# Minibinder design against a DinB family protein

Target, a DinB family protein: MTKSILKDLIAQNRKTCDYTFNEITQENSTLKLNDETASVGFIYRHIGEIMHLLTQFFGISTEVKNTTMGEKDTGEVYNLDESQKLVEDGYKKLDDLVESLSEKEWAETIETPFFGAISRAKLLGHVLYHNTYHCGQITLTLKRGK

Starting binder: MSKELKLKLLALGTMVYNARKNGEDDKKVDEAFQKDYRDLSNKEKVEVMAELRKELGDDISDYFDI

Folding the sequences together gives this model.
Amino acid sequence: MTKSILKDLIAQNRKTCDYTFNEITQENSTLKLNDETASVGFIYRHIGEIMHLLTQFFGISTEVKNTTMGEKDTGEVYNLDESQKLVEDGYKKLDDLVESLSEKEWAETIETPFFGAISRAKLLGHVLYHNTYHCGQITLTLKRGK
Amino acid sequence: MSKELKLKLLALGTMVYNARKNGEDDKKVDEAFQKDYRDLSNKEKVEVMAELRKELGDDISDYFDI
């Protein structure tokens, strides 16, 4: 029961975020809402990178380097295929966690750097929230940016 | 990461947060922050952001893209 519920939540998150990701092109990836905000391409890379950063809090090591968290977009042009791969691999890590962790382990409280002592289920919620939060920023930037 | 560098980054990060939250110009302070922050390891970047979150609050995510 817990596995099927978590799989549904992850699948819905992926489906909803894919609506946004599928609108990104090389040309529109440089759009910014204004001079003080990040480009679409930066935010897309950030989603991918943070999925790996946050899944480390579950105990999964990663070689994905963070180039976006806490950083200012300085005009880097991101390879969209690489960002897509990061996101796909991130969702695979979440799916693997659902298959490998028991209902008890999902309910267990763990220490995290950003969120203090929270359940693994809440940590999953932070990953899904982060994805959707930034997809909203991408969509707004695609519609209103320049 | 040295204790001196960590304290410097926490002070600069606090100034960036306050400037952004108040709608003030943060460019000089952010440039100073970024100069040292960008070369940190993933673990060190997490440490800095976690400390800032602890000191400043959960809304740090709105001002640091985390």

All structures and binding effects here are computed predictions, not experimental findings.

## Trial 1: Q34H and M49D

Binder Q34, in helix 2, hydrogen-bonds to the backbone of target G70 and touches E71. Binder M49, in helix 3, rests against target M69, G70 and F114. The sequence containing Q34H and M49D is predicted to bind far more loosely than the starting design, which remains the running best. No reliable pose emerges, possibly because aspartate puts a charge on a greasy surface.

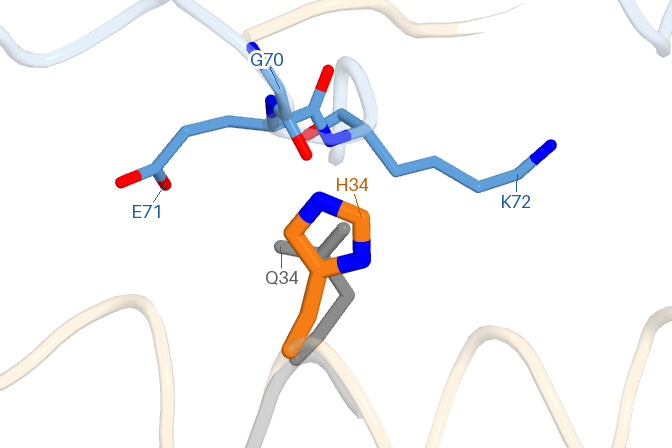
Q34H overlaid on the earlier pose near target G70, E71 and K72, with the old side chain gray, the new one orange and target residues blue. Only one of the repeated predictions is pictured each time, with dashes for its possible hydrogen bonds; only those that persist from model to model count as bonds in the text.

## Trial 2: Y37H and I66M

Binder Y37 lies across target M69, G70 and E71, hydrogen-bonding to the M69 backbone, while the binder's terminal I66 also touches M69. Basically, Y37H with I66M pushes predicted binding far downward. The placement is uncertain, but histidine may be too short to replace tyrosine's packing and hydrogen bond.

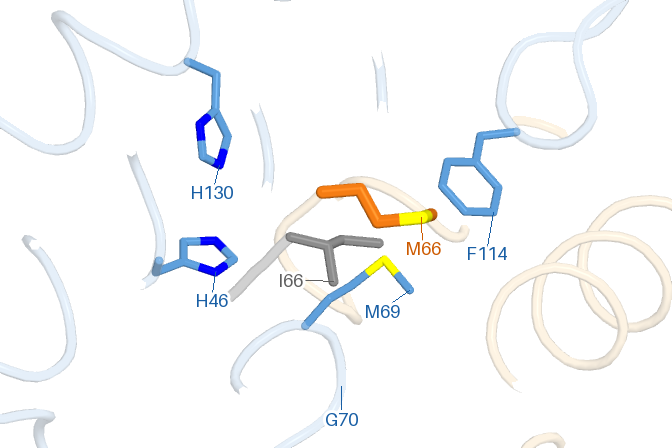
I66M with target H46, M69, G70, F114 and H130.

## Trial 3: Q34Y and R38E

Binder Q34 bonds to the target's G70 backbone, and binder R38 grazes target E71. I'd call Q34Y with R38E a big loser for predicted binding. No dependable pose results. Glutamate could repel E71, or tyrosine could fit poorly against the loop.

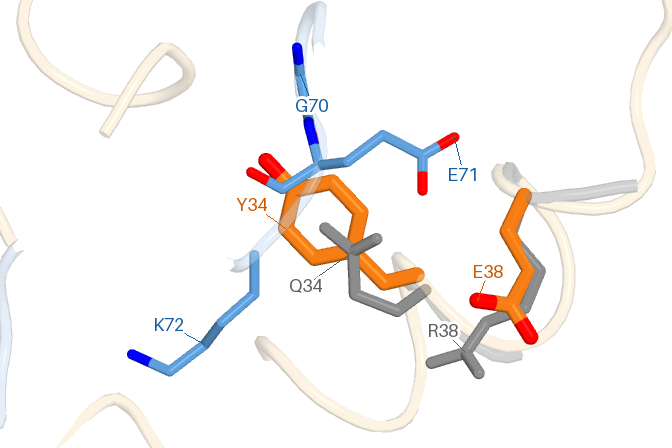
Q34Y and R38E overlaid on the earlier pose near target G70, E71 and K72.

## Trial 4: F33L and F64Q

Binder F33 only brushes target G70, whereas binder F64, in helix 4, sits against it and makes a backbone-to-backbone hydrogen bond. In terms of predicted binding, F33L with F64Q is a large step backward from the running best. The pose is unresolved. Glutamine can make the same backbone bond, so lost aromatic packing is a plausible cause.

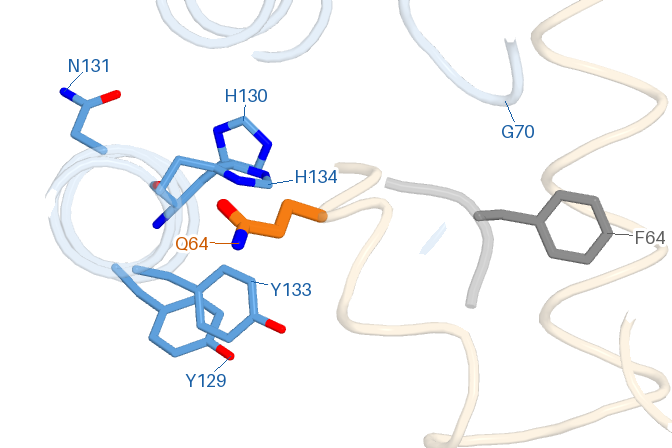
F64Q overlaid on the earlier pose near target G70, H130, Y133 and H134.

## Trial 5: R38D and A50G

Binder R38 sits at the edge of target E71, and binder A50 nestles against target P113 and F114. With R38D and A50G, predicted binding comes out far weaker than for the running best. There is no trustworthy pose. Glycine removes a packing methyl and tends to destabilize helices, while aspartate could repel E71.

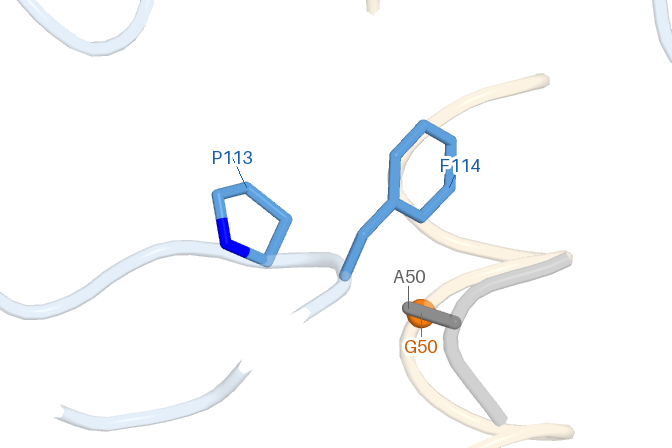
A50G with target P113 and F114.

## Trial 6: R38E, V46T, D62E and F64I

On the binder, R38 skims target E71, V46 contacts L53, P113 and F114, D62 hydrogen-bonds to Y133, and F64 meets G70. Given R38E, V46T, D62E and F64I, the variant is expected to fall far short of the running best in binding. It has no settled pose. A hydroxyl in the hydrophobic patch is one suspect among several.

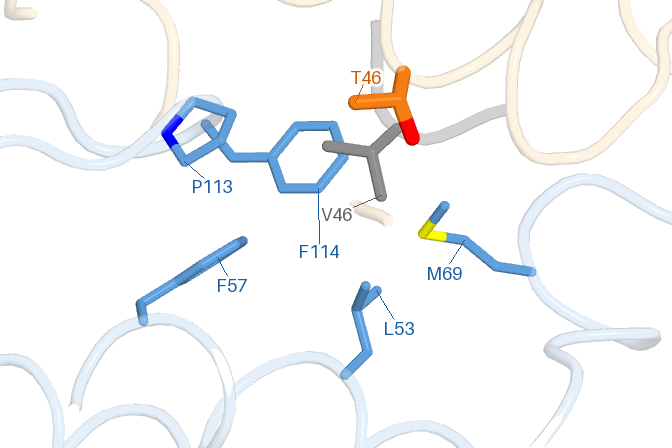
V46T with target L53, F57, M69, P113 and F114.

## Trial 7: R53M and D65N

Binder R53 leans on target F114 and F115 and hydrogen-bonds to the F114 backbone. Binder D65 bonds through its own backbone to target H46. The sequence containing R53M and D65N is predicted to bind more tightly and becomes the running best.

M53 still touches F114, though the other arginine contacts disappear. N65 keeps the H46 bond and adds one to the target's E71 backbone. Elsewhere, binder D26 forms a salt bridge with target K72, and binder I66 reaches F114. Methionine plausibly suits the aromatic surface, and asparagine offers a hydrogen-bond donor that aspartate lacks, but neither mutation is tested alone.

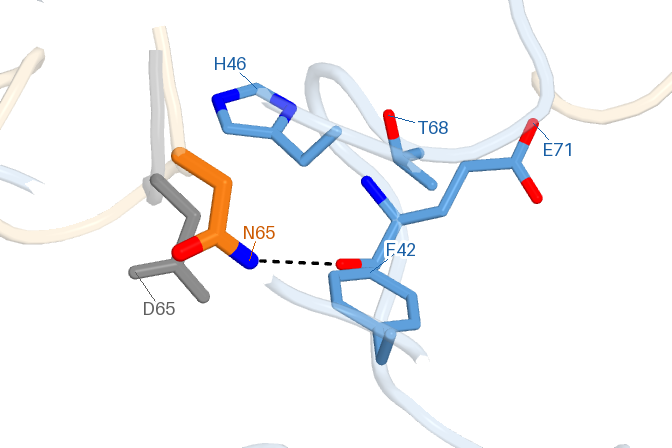
D65N with target F42, H46, T68 and E71.

## Trial 8: K45Q and V46D

Binder K45 bonds to the target's N66 backbone and forms a salt bridge with E71. Binder V46 now contacts target L53, F57, P113 and F114. Basically, K45Q with V46D pushes predicted binding steeply downward. No clear pose is found. Burying aspartate among nonpolar residues is probably costly, and glutamine cannot keep the salt bridge.

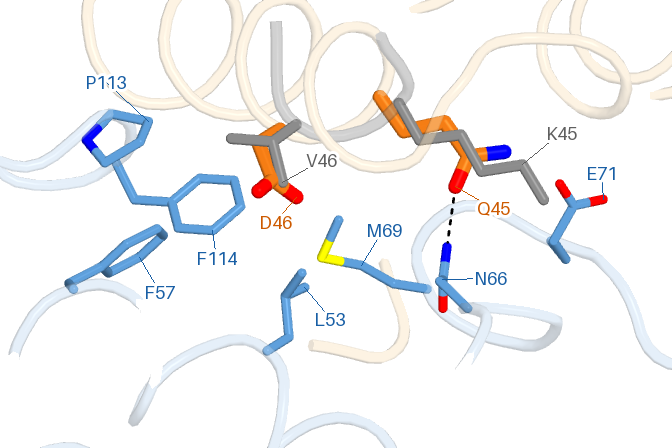
V46D and K45Q with target L53, F57, N66, E71, P113 and F114.

## Trial 9: F33Y, Y37S, N42Q and D62E

Binder F33 and Y37 face the target's M69–E71 stretch, F33 only lightly. Binder N42 bonds to the backbones of target V64 and N66, and binder D62 to target Y133. I'd call F33Y, Y37S, N42Q and D62E together a heavy loser for predicted binding. The pose is unreliable. Serine gives up tyrosine's broad contact, though any of the mutations could contribute.

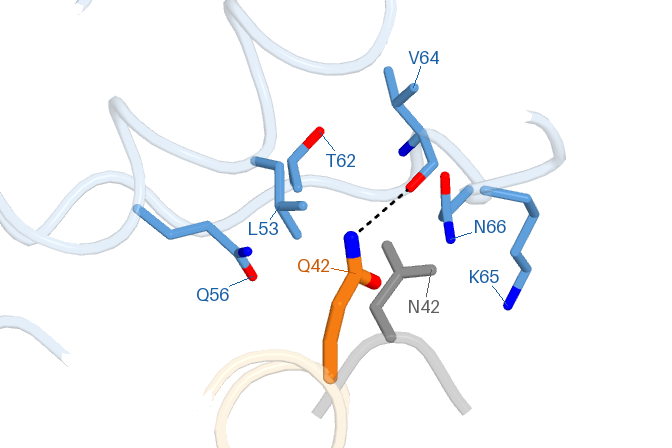
N42Q with target L53, V64, K65 and N66.

## Trial 10: Q34N and N42Q

Binder Q34 bonds to the backbone of target G70, and binder N42 to those of V64 and N66. In terms of predicted binding, Q34N with N42Q is a major step backward from the running best. The shorter N34 loses its bond and merely grazes G70 and E71. The longer Q42 keeps the N66 bond and touches target L53, but loses V64. Both keep their amide, suggesting that reach matters as well as chemistry.

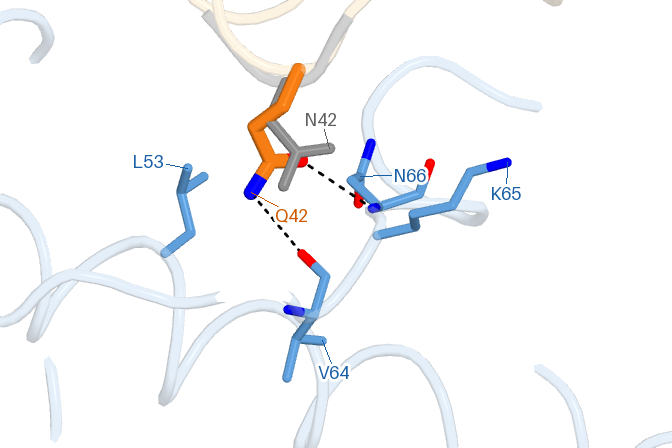
N42Q with target L53, V64, K65 and N66.

## Trial 11: N42Y, V46L, M49Q and M53V

In binder helix 3, N42 bonds to the target's V64 and N66 backbones, while V46, M49 and M53 surround target F114. With N42Y, V46L, M49Q and M53V, predicted binding comes out much weaker than for the running best. No credible pose remains. Losing the amide at 42 while reshaping the hydrophobic face probably disturbs the fit.

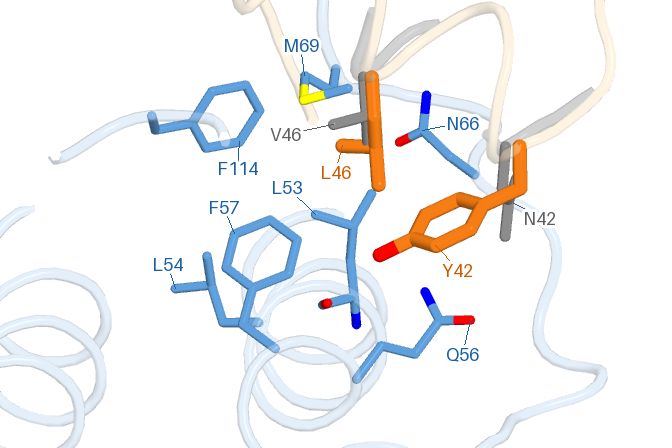
N42Y and V46L overlaid on the earlier pose near target L53, F57, N66, M69 and F114.

## Trial 12: F33W, Q34H, E44D and M49L

Binder F33 brushes target G70, and binder Q34 bonds to its backbone. Binder E44 has no lasting target contact, while M49 touches target M69, G70 and F114. Given F33W, Q34H, E44D and M49L, the variant is expected to roughly equal the running best in binding, and it is not kept.

W33 takes over the G70 bond, H34 bonds to E71, L49 retains M69 and F114, and D44 stays clear. Binder D30 gains contact with target K72, but binder K45 loses its salt bridge and V46 loses F57. Gains and losses may cancel. Histidine's tolerance here points toward M49D as the problem in trial 1.

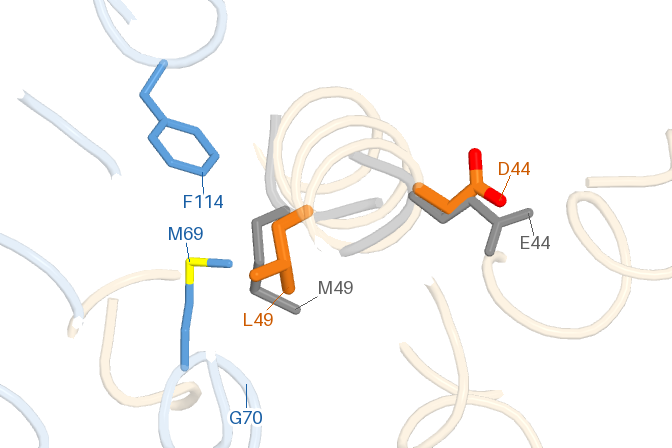
M49L and E44D with target M69, G70 and F114.

## Trial 13: D26E, A50E, F64M and I66F

Binder D26 pairs with target K72 while lying near the like-charged E36. Binder A50 touches target P113 and F114, F64 meets G70, and I66 contacts M69 and F114. The sequence containing D26E, A50E, F64M and I66F is predicted to bind far more loosely. Its pose is undetermined. Glutamate seems ill suited to alanine's nonpolar site, and phenylalanine at 66 may crowd its neighbors.

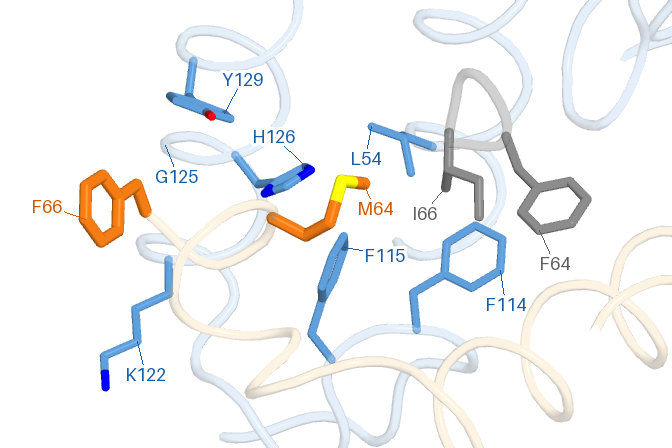
I66F and F64M overlaid on the earlier pose near target F114, F115, H126 and Y129.

## Trial 14: K27D, D30N, F33W and Q34H

In binder helix 2, K27 has no stable target contact, D30 grazes target K72, F33 grazes G70, and Q34 bonds to the G70 backbone. Basically, K27D, D30N, F33W and Q34H push predicted binding upward, and all are carried into the new running best.

D27 forms a salt bridge with K72, N30 rests against K72, W33 bonds to the G70 backbone, and H34 bonds to E71. Binder R20 no longer sits close to the like-charged K72, although K45 loses its salt bridge and M49 its G70 contact. Since W33 and H34 also appear in the neutral trial 12, better charge matching around K72 is a likely contributor, though no variant isolates it.

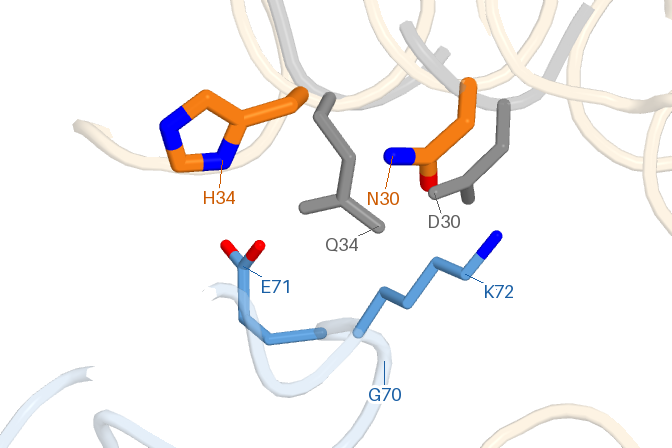
Q34H and D30N with target G70, E71 and K72.

## Trial 15: N42D, A50V, D62K and N65S

Binder N42 bonds to the target's V64 and N66 backbones, and A50 touches P113 and F114. Binder D62 now just skims target Y133, while N65 bonds to H46 and E71. I'd call N42D, A50V, D62K and N65S together a loser for predicted binding.

D42 loses the V64 bond, V50 keeps alanine's partners, and K62 makes no lasting contact. S65 loses H46, keeps E71, touches target F42 and takes up a G70 backbone bond as binder F64 loses its own. The disrupted hydrogen bonding may outweigh the additions.

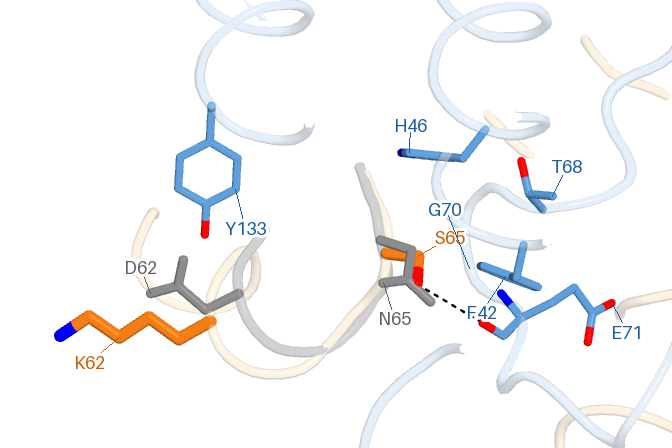
N65S and D62K with target F42, H46, G70, E71 and Y133.

## Trial 16: N18L and M49L

Binder N18, in helix 1, has no steady target partner, and M49 touches target M69 and F114. In terms of predicted binding, N18L with M49L is a step backward from the running best. L18 stays off the target and L49 adds G70. Target K72 swaps its salt bridges with binder D26 and D27 for one with D25. These contacts do not clearly explain the decline.

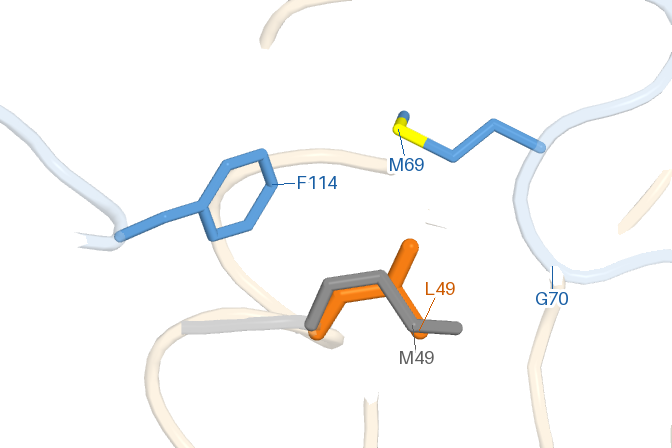
M49L with target M69, G70 and F114.

## Trial 17: K43M and M49L

Binder K43 makes no lasting target contact, while M49 sits against target M69 and F114. With K43M and M49L, predicted binding comes out about equal to the running best, which stays unchanged. M43 reaches target F57, L49 adds G70, and K72 switches partners as in trial 16. Either M43 offsets a cost of leucine, or L49 is harmless and N18L explains the earlier decline.

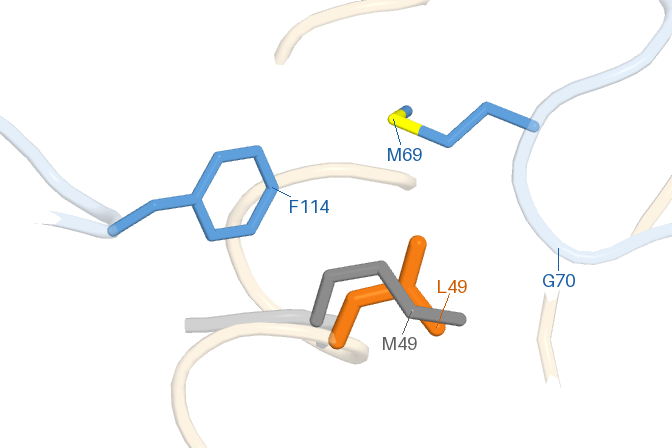
M49L with target M69, G70 and F114.

## Trial 18: R38K and I60V

Binder R38 grazes target E71, and binder I60 has no regular target contact. Given R38K and I60V, the variant is expected to about equal the running best in binding, and it is not adopted. K38 grazes E71 too, and V60 stays clear. Both mutations preserve side-chain character away from the main contacts, which probably explains the tolerance.

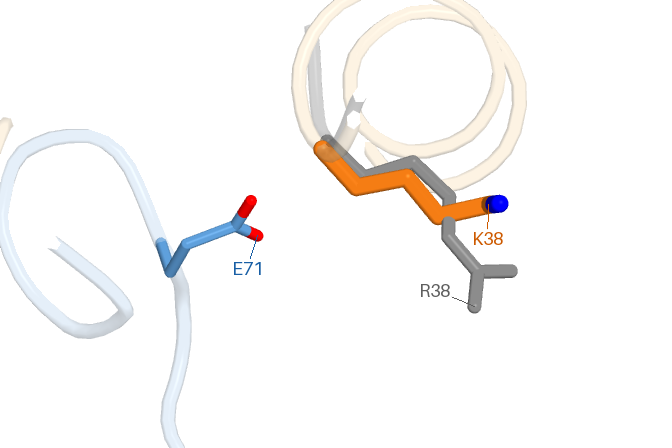
R38K with target E71.

## Trial 19: D26L and N42H

Binder D26 pairs with target K72 near E36, and binder N42 bonds to the target's V64 and N66 backbones. The sequence containing D26L and N42H is predicted to bind far more loosely. L26 leaves the target, and binder D27 and N30 also lose K72. H42 touches target L53 but makes neither backbone bond. Weakening these separate polar anchors together probably accounts for the drop.

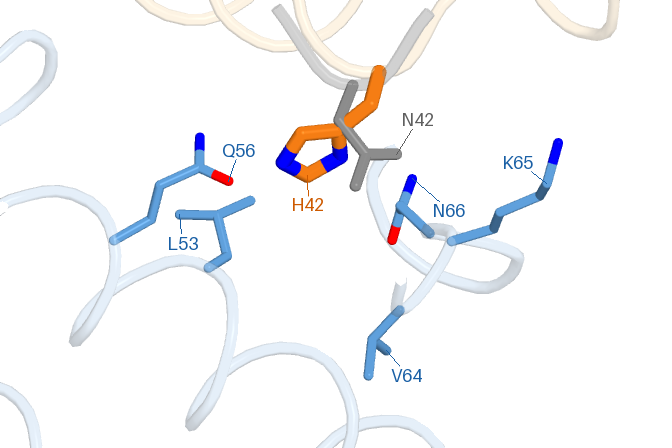
N42H with target L53, V64, K65 and N66.

## The final design

The overall best is the trial 14 design, carrying K27D, D30N, F33W, Q34H, R53M and D65N. It is predicted to bind far better than the start, with a confidently modelled interface.

Final binder: MSKELKLKLLALGTMVYNARKNGEDDDKVNEAWHKDYRDLSNKEKVEVMAELMKELGDDISDYFNI

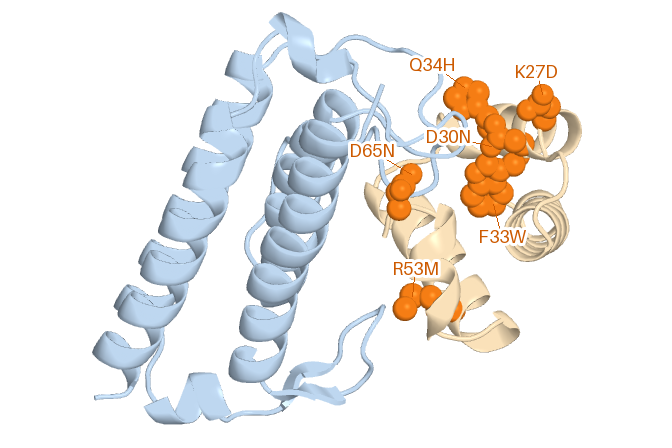
The whole final complex, with the target pale blue, the binder pale orange and side chains that differ from the start as orange spheres.

## What this target wants from a binder

The predictions favor a nonpolar helix 3 face, with binder V46, M49, A50 and M53 around target F114 and nearby L53, F57, M69 and P113, joined by binder I66. Leucine can be tolerated at 49.

Along the target's V64–K72 loop, they favor well-placed hydrogen-bonding groups: binder N42 for the V64 and N66 backbones, K45 for N66, Y37 for M69, W33 for G70, and H34 and N65 for E71. Binder F64 adds packing and a backbone bond at G70. Target K72 appears to suit acidic partners at binder 26 and 27, with N30 alongside.

The predictions disfavor charged or polar residues at 46, 49 and 50, acids at 38, and replacing Y37, N42 or F64. Every trial combines mutations, so these position-by-position preferences remain inferences.